Fitting a small helical binder to a DUF4019 protein

How does a helix settle onto a surface where aromatic rings lie among charged side chains? The rings offer nonpolar packing, while the charges give up their water reluctantly unless a partner is waiting. That is the problem posed by this site on a bacterial DUF4019 domain-containing protein. All structures and effects described here come from computer prediction, not from measurement.

The target is: MALHLILLLANQALGVVPTENVKKPAIETIAVYDGKALVEQLNKPTVEDEWNRLFFPADAFDQVKGIKDPGAYHKQLLKWFAADVQREHERLKAGGPWAVDSFKLGSCKWKEKGTEANALPYWSCYKSKLNLKNEKGEKSLVEIRALINWGTQWYITHLGPIPKS

The 82-residue starting binder is: MTLEERFDKLLEQAEERLKKAKNHEEAKAIDKEETKKMAAVMKKYGDLNDPEDLELYFEALFEADELLDEAEERLDEEEARQ

Backbone model:
């Protein structure tokens, strides 16, 4: 056990990218997700580029999605996410600063390879609720519509519903 | 019929069937059948190179997951009353 753990950690330290997501260790890491990084960005005077650290990375997305052009889809999702971040920032800024009052994890499902046009399996947590409170005791809600893991890290792919045509 | 309307029709059918499911095994079988139909609709009528079509498909799958969760919650409540 100790030797195998040491070898695993050494591979991660050398930047070896896993060939697939692992089900159990990933779901255990969601327990510490609290949404504070998102609230930190929403509290800034203006929306800055640093919010894209919250979004699913492009190179990981290319590996996870088994569609023909995952890069084009990732760019569109990022464009929708940026618009959602701007919308929530505008909605919240008058009452700022905001603190996380609670985070309620949504419905999490392990998506086996091929069930969502995916080349690698992943956890998808749908409709998580980020409850906010300001110094006046006013409350607000930010819905994190989709959280998806890469390894043991968790990333947003949607804040709100996608506009329908 | 638009792609969105086709997915909405399948979701309506899934909801009706799931409300009548008698146990968790039946609910999961219904979900599997209906999501397989959604994949077939996407293959026949959707464009896998169009991000808007992809998003309609993935949103339909997410909504189907939610319908399954609601059906299983109802079944858990019914089992707890026995």
């Amino acid at each position: 056990m100790a030797l195998h753990l040491i070898l695993l950690l050494a591979n991660q330290a050398l930047g070896v990218v896993p060939t697939e997501n692992v089900k159990k260790p990933a779901i255990e890491t969601i327990a510490v997700y609290d949404g504070k990084a998102l609230v930190e960005q929403l509290n800034k005077p203006t929306v800055e580029d640093e919010w894209n650290r919250l979004f699913f990375p492009a190179d990981a997305f290319d590996q996870v999605k088994g569609i023909k052009d995952p890069g084009a889809y990732h760019k569109q999702l990022l464009k929708w996410f940026a618009a959602d971040v701007q919308r929530e920032h505008e909605r919240l800024k008058a009452g700022g600063p905001w603190a996380v009052d609670s985070f309620k994890l949504g419905s999490c499902k392990w998506k086996e390879k091929g069930t969502e046009a995916n080349a690698l399996p992943y956890w998808s947590c749908y409709k998580s609720k980020l409850n906010l409170k300001n110094e006046k005791g006013e409350k607000s809600l930010v819905e994190i519509r989709a959280l998806i893991n890469w390894g043991t890290q968790w990333y947003i792919t949607h804040l709100g519903p996608i506009p329908k045509s | 019929m638009t792609l969105e309307e086709r997915f909405d029709k399948l979701l309506e059918q899934a909801e009706e069937r799931l409300k009548k499911a008698k146990n968790h095994e039946e609910a999961k079988a219904i979900d599997k059948e209906e999501t397989k139909k959604m994949a077939a609709v996407m293959k026949k009528y959707g464009d896998l190179n169009d991000p808007e079509d992809l998003e309609l498909y993935f949103e339909a799958l997410f909504e189907a997951d939610e319908l399954l969760d609601e059906a299983e919650e109802r079944l858990d409540e019914e089992e707890a009353r026995q």

The binder's third helix lies across the site, from the target's Ile67, Tyr73 and Trp80 to its Tyr126, Lys109 and Lys127. Each candidate is built on the incumbent, the best design so far, and compared with it.

Is a candidate with Glu55 to Asn and Asp65 to Asn predicted to bind more tightly or more loosely? More tightly, and it becomes the incumbent. In the third helix, Asn55 gives up hydrogen bonds to the target's Tyr73 and His158 but still packs against Trp80 and Ile162. Asn65 trades a salt bridge with the target's Lys111 for a hydrogen bond to Lys109, and removes a negative charge from beside Glu116. That relief may help, but neither substitution is tested alone. The binder also shifts, bringing its Asp31 into a salt bridge with Lys109.

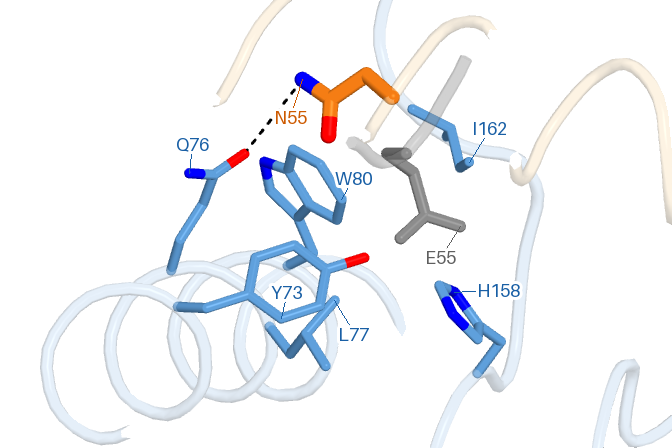
Glu55 to Asn near the target's Tyr73, Trp80 and His158, with the old side chain gray, the new one orange and target residues blue. In every panel, a dashed line is a polar contact in that particular model; the description keeps to bonds found in a majority of the models.

Would you call Asn55 to Phe with Glu59 to Thr a gain or a loss? Seemingly a large loss in predicted binding. A bulky ring might crowd the target's Trp80 and Ile162, and threonine cannot keep the salt bridge from this helix to Arg145. No reliable bound arrangement emerges, however, so these are only guesses.

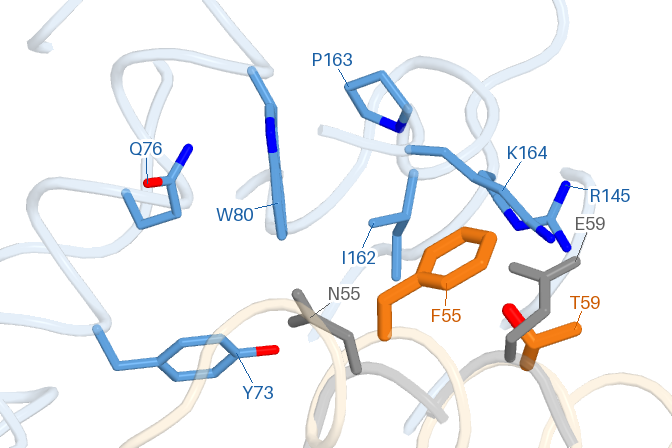
Asn55 to Phe and Glu59 to Thr, with the target's Trp80, Arg145 and Ile162.

Does Glu59 to Lys compromise recognition? Yes, predicted recognition suffers. The salt bridge with the target's Arg145 gives way to packing against Ile162. A positive side chain is probably unwelcome so near an arginine.

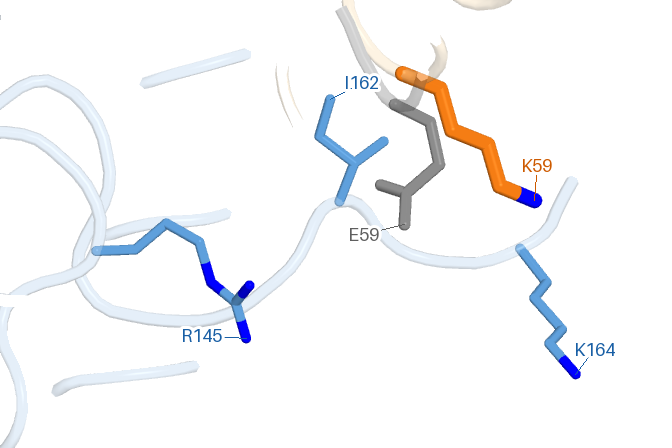
Glu59 to Lys, with the target's Arg145, Ile162 and Lys164.

What verdict would you give Leu54 to Gln? Unfavourable; computed binding goes down. Near the start of the third helix, leucine rests against the target's Ile67 and Tyr73, whereas glutamine keeps only Tyr73. An amide seems a poor match for this greasy patch.

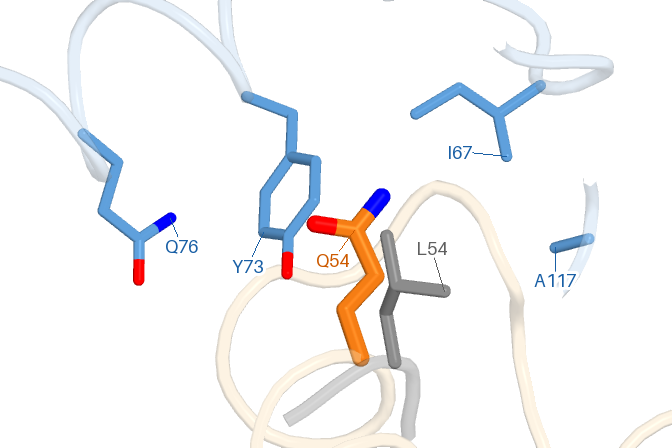
Leu54 to Gln, with the target's Ile67 and Tyr73.

Do Glu59 to Met and Asp69 to Gly make a tighter or a looser binder? Much looser, by prediction, with no trustworthy placement on the target. The incumbent's links to the target's Arg145 and Ser107 both depend on the replaced side chains, and glycine can destabilize a helix. The blame cannot be apportioned.

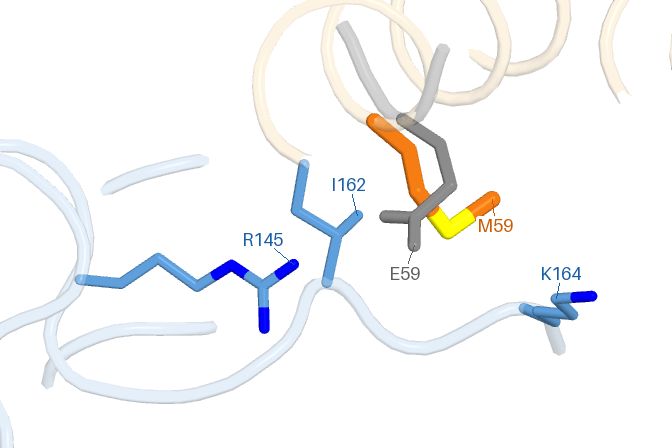
Glu59 to Met, with the target's Arg145 and Ile162.

Is Asn55 to Val with Phe62 to Leu a gain or a loss? Apparently a heavy loss in modelled binding, and the complex is too uncertain to inspect. In the incumbent, Phe62 sits mid-helix against the target's Tyr126, Arg145, Ala146, His158 and Ile162. Leucine may underfill that space, though valine, a mediocre helix former, could also be responsible.

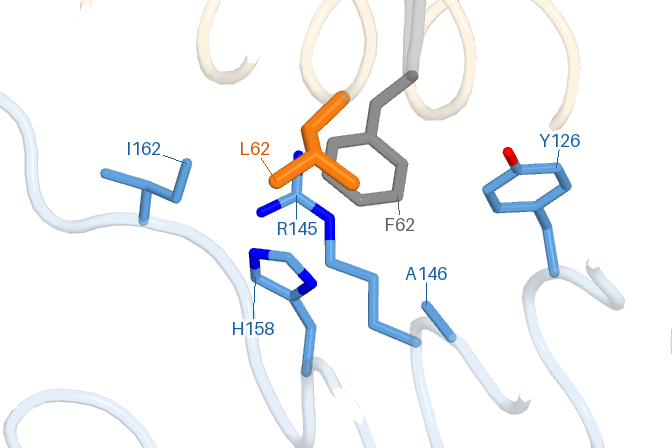
Phe62 to Leu, with the target's Tyr126, Arg145, Ala146, His158 and Ile162.

Does Asp31 to Gln harm recognition? Yes, in the prediction it does. Aspartate reaches from the second helix to pair with the target's Lys109, while glutamine finds no lasting partner. The binder's Asp69 picks up that lysine, but its Asn65 loses a hydrogen bond there. The charge at 31 appears to help hold this arrangement.

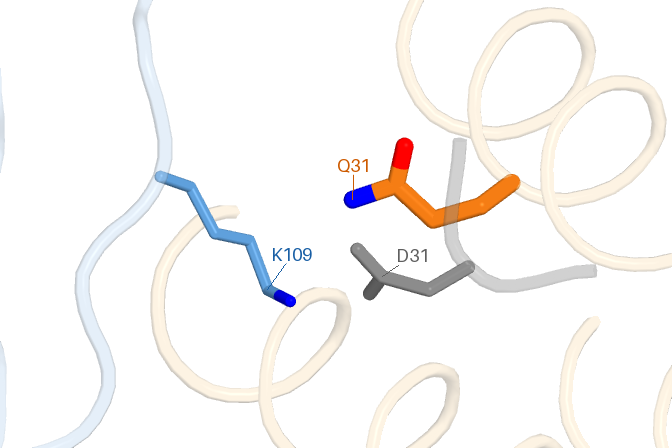
Asp31 to Gln, with the target's Lys109.

How would you judge Glu66 to Ile? Unfavourably; expected binding falls. Isoleucine still lies against the target's Lys127 but cannot form glutamate's salt bridge, and the binder's Asp31 loses its pairing too. Packing alone seems insufficient at this stretch of the third helix.

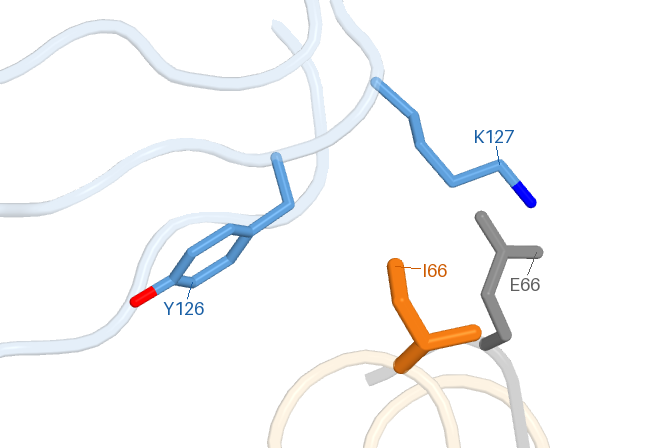
Glu66 to Ile, with the target's Tyr126 and Lys127.

With Phe58 to Arg and Phe62 to Thr, is binding tighter or looser? Far looser, as modelled. Phe58 lay against the target's Tyr73, Glu116 and Ala117. Arginine pairs with Glu116 and hydrogen-bonds to His158, but approaches the like-charged Lys65. One turn along, threonine merely grazes Arg145, leaving the broad Phe62 contact unreplaced. Either substitution could be costly.

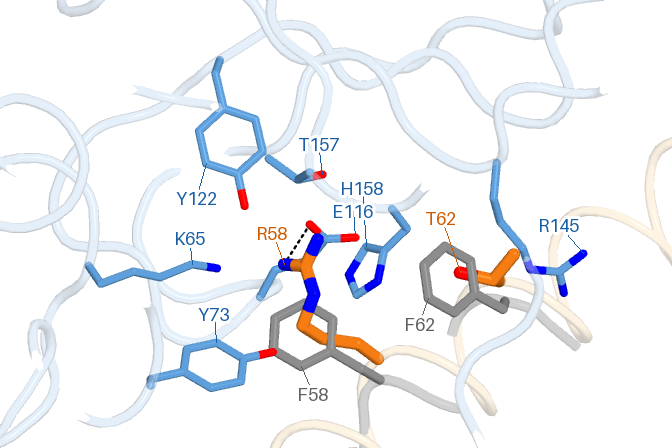
Phe58 to Arg and Phe62 to Thr, with the target's Lys65, Glu116, Arg145 and His158.

Would you count Tyr57 to His as a gain or a loss? Seemingly a gain in predicted binding, and this is the new incumbent. Tyrosine hydrogen-bonded from the third helix to the backbone of the target's Thr115; histidine only brushes the loop from Thr115 to Ala117. The binder's Ala39 now meets Thr115, so perhaps the smaller ring lets the loop nestle closer, but the contacts offer no clear explanation.

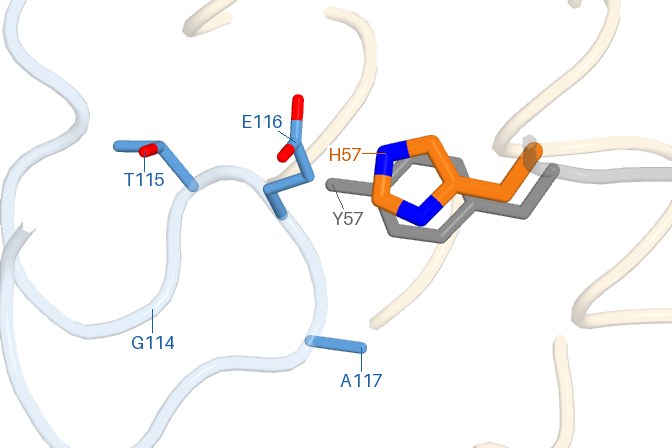
Tyr57 to His, with the target's Thr115, Glu116 and Ala117.

Does Leu68 to Ile compromise recognition? No, predicted recognition is essentially unaffected, and the incumbent stays. Either side chain only skims the target's Lys109 from the third helix, so the branching probably matters little.

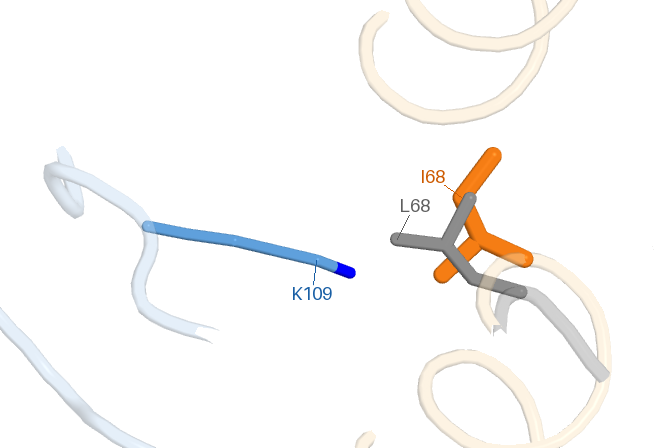
Leu68 to Ile, with the target's Lys109.

What is the verdict on Asp31 to Gln with Phe62 to Trp? Strongly unfavourable for computed binding. Gln31 again lets go of the target's Lys109. Tryptophan keeps Tyr126, Ala146 and His158 and hydrogen-bonds to Glu116, but leaves Arg145 and Ile162, and the binder moves. Gln31 alone cost less on an earlier incumbent, which suggests that the larger ring adds to the damage.

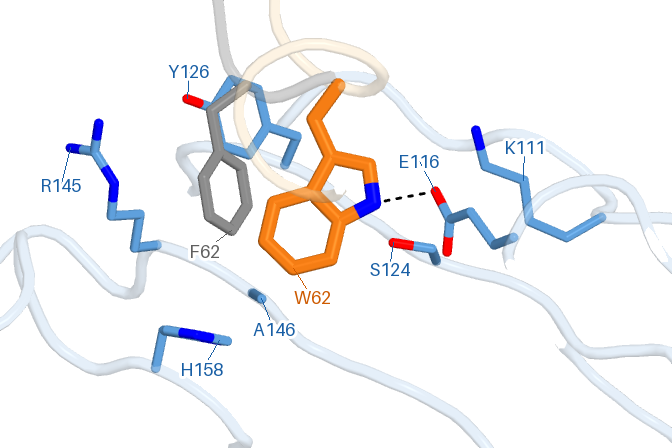
Phe62 to Trp, with the target's Glu116, Tyr126, Arg145 and His158.

Is a candidate with Leu48 to Ile and His57 to Lys tighter or looser? Much looser, the prediction says. In the loop before the third helix, isoleucine keeps leucine's contacts with the target's Ile67 and Ala117. Lysine restores a hydrogen bond to the Thr115 backbone, while the binder's Ala39 loses touch with that residue. These modest changes do not account for so large a drop.

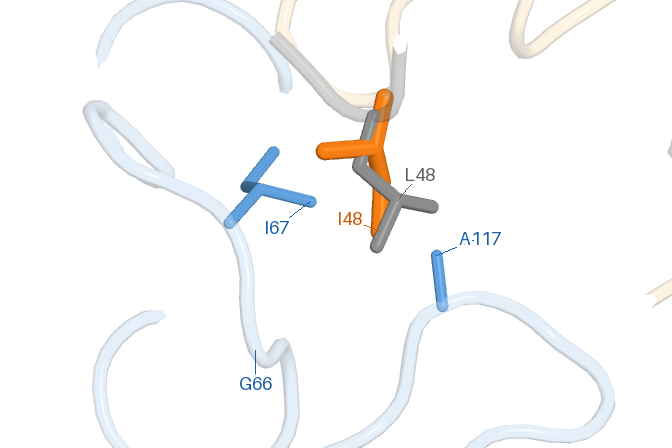
Leu48 to Ile, with the target's Ile67 and Ala117.

Is Glu59 to Leu a gain or a loss? Seemingly neither; predicted binding is about level, and the incumbent stands. Leucine makes only glancing contact with the target's Arg145, while the binder's Pro51 gains packing on Tyr73 and Gln76. The salt bridge thus looks dispensable, and lysine's earlier penalty more likely came from its positive charge.

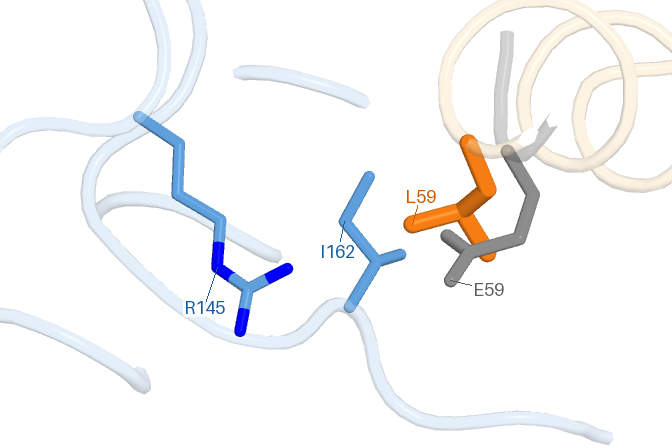
Glu59 to Leu, with the target's Arg145 and Ile162.

Does Asp31 to His compromise recognition? Yes, modelled recognition declines. Like glutamine, histidine makes no persistent target contact, and the binder's Asn65 again loses its hydrogen bond to the target's Lys109. Both results point to a preference for negative charge here.

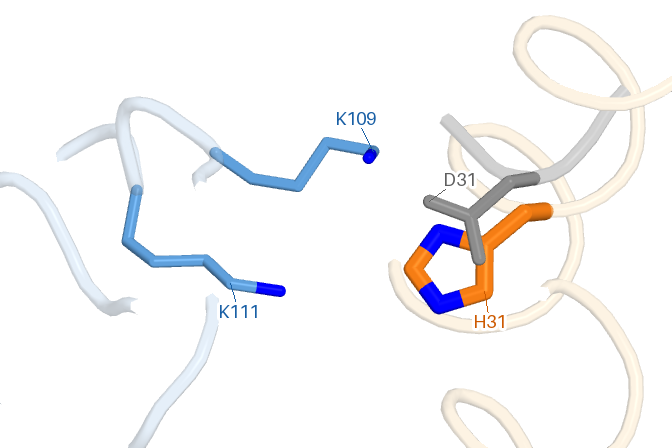
Asp31 to His, with the target's Lys109 and Lys111.

What verdict would you give Phe58 to Gln? Favourable; predicted binding goes up, and this candidate takes over. The ring lay against the target's Tyr73 and Glu116. Glutamine leaves Tyr73, hydrogen-bonds to Glu116 and packs against His158 and Ile162. A neutral donor plausibly suits the carboxylate better than a nonpolar ring, without bringing a positive charge near the target's Lys65.

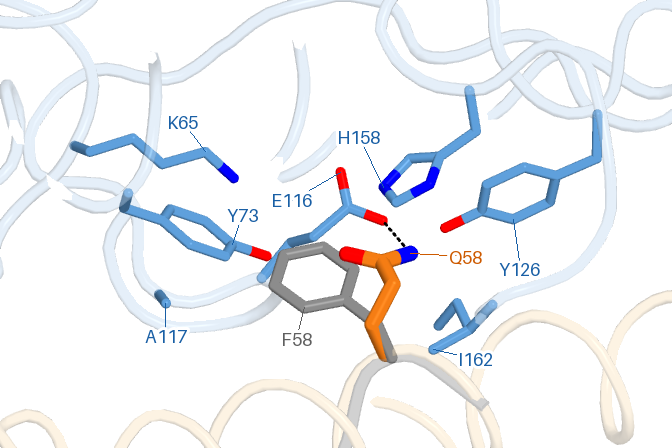
Phe58 to Gln, with the target's Tyr73, Glu116, His158 and Ile162.

The best design therefore carries Glu55 to Asn, Tyr57 to His, Phe58 to Gln and Asp65 to Asn. It is predicted to bind far better than the start, with a confidently modelled interface.

Its sequence is: MTLEERFDKLLEQAEERLKKAKNHEEAKAIDKEETKKMAAVMKKYGDLNDPEDLNLHQEALFEANELLDEAEERLDEEEARQ

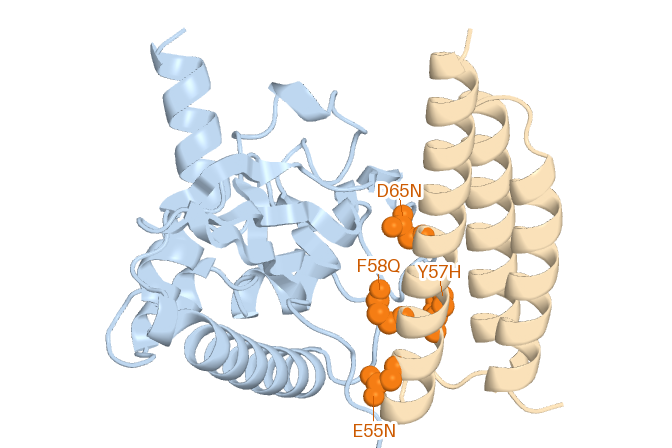
The final complex, with the target pale blue, the binder pale orange and side chains that differ from the start as orange spheres.

What, then, does this target want? The predictions favour a nonpolar leucine at binder position 54, against the target's Ile67 and Tyr73, and phenylalanine at 62, against Tyr126 and its neighbours, although 62 is only ever changed alongside another position. They favour acids at 31 and 66, facing the target's Lys109 and Lys127. Neutral amides do well at 58, beside the target's Glu116, and as a pair at 55 and 65, while histidine is preferred to tyrosine at 57. Position 59 accepts glutamate or leucine, and 68 leucine or isoleucine. The predictions argue against lysine facing the target's Arg145, an amide at 54, and neutralizing 31 or 66, and they counsel caution about resizing the ring at 62.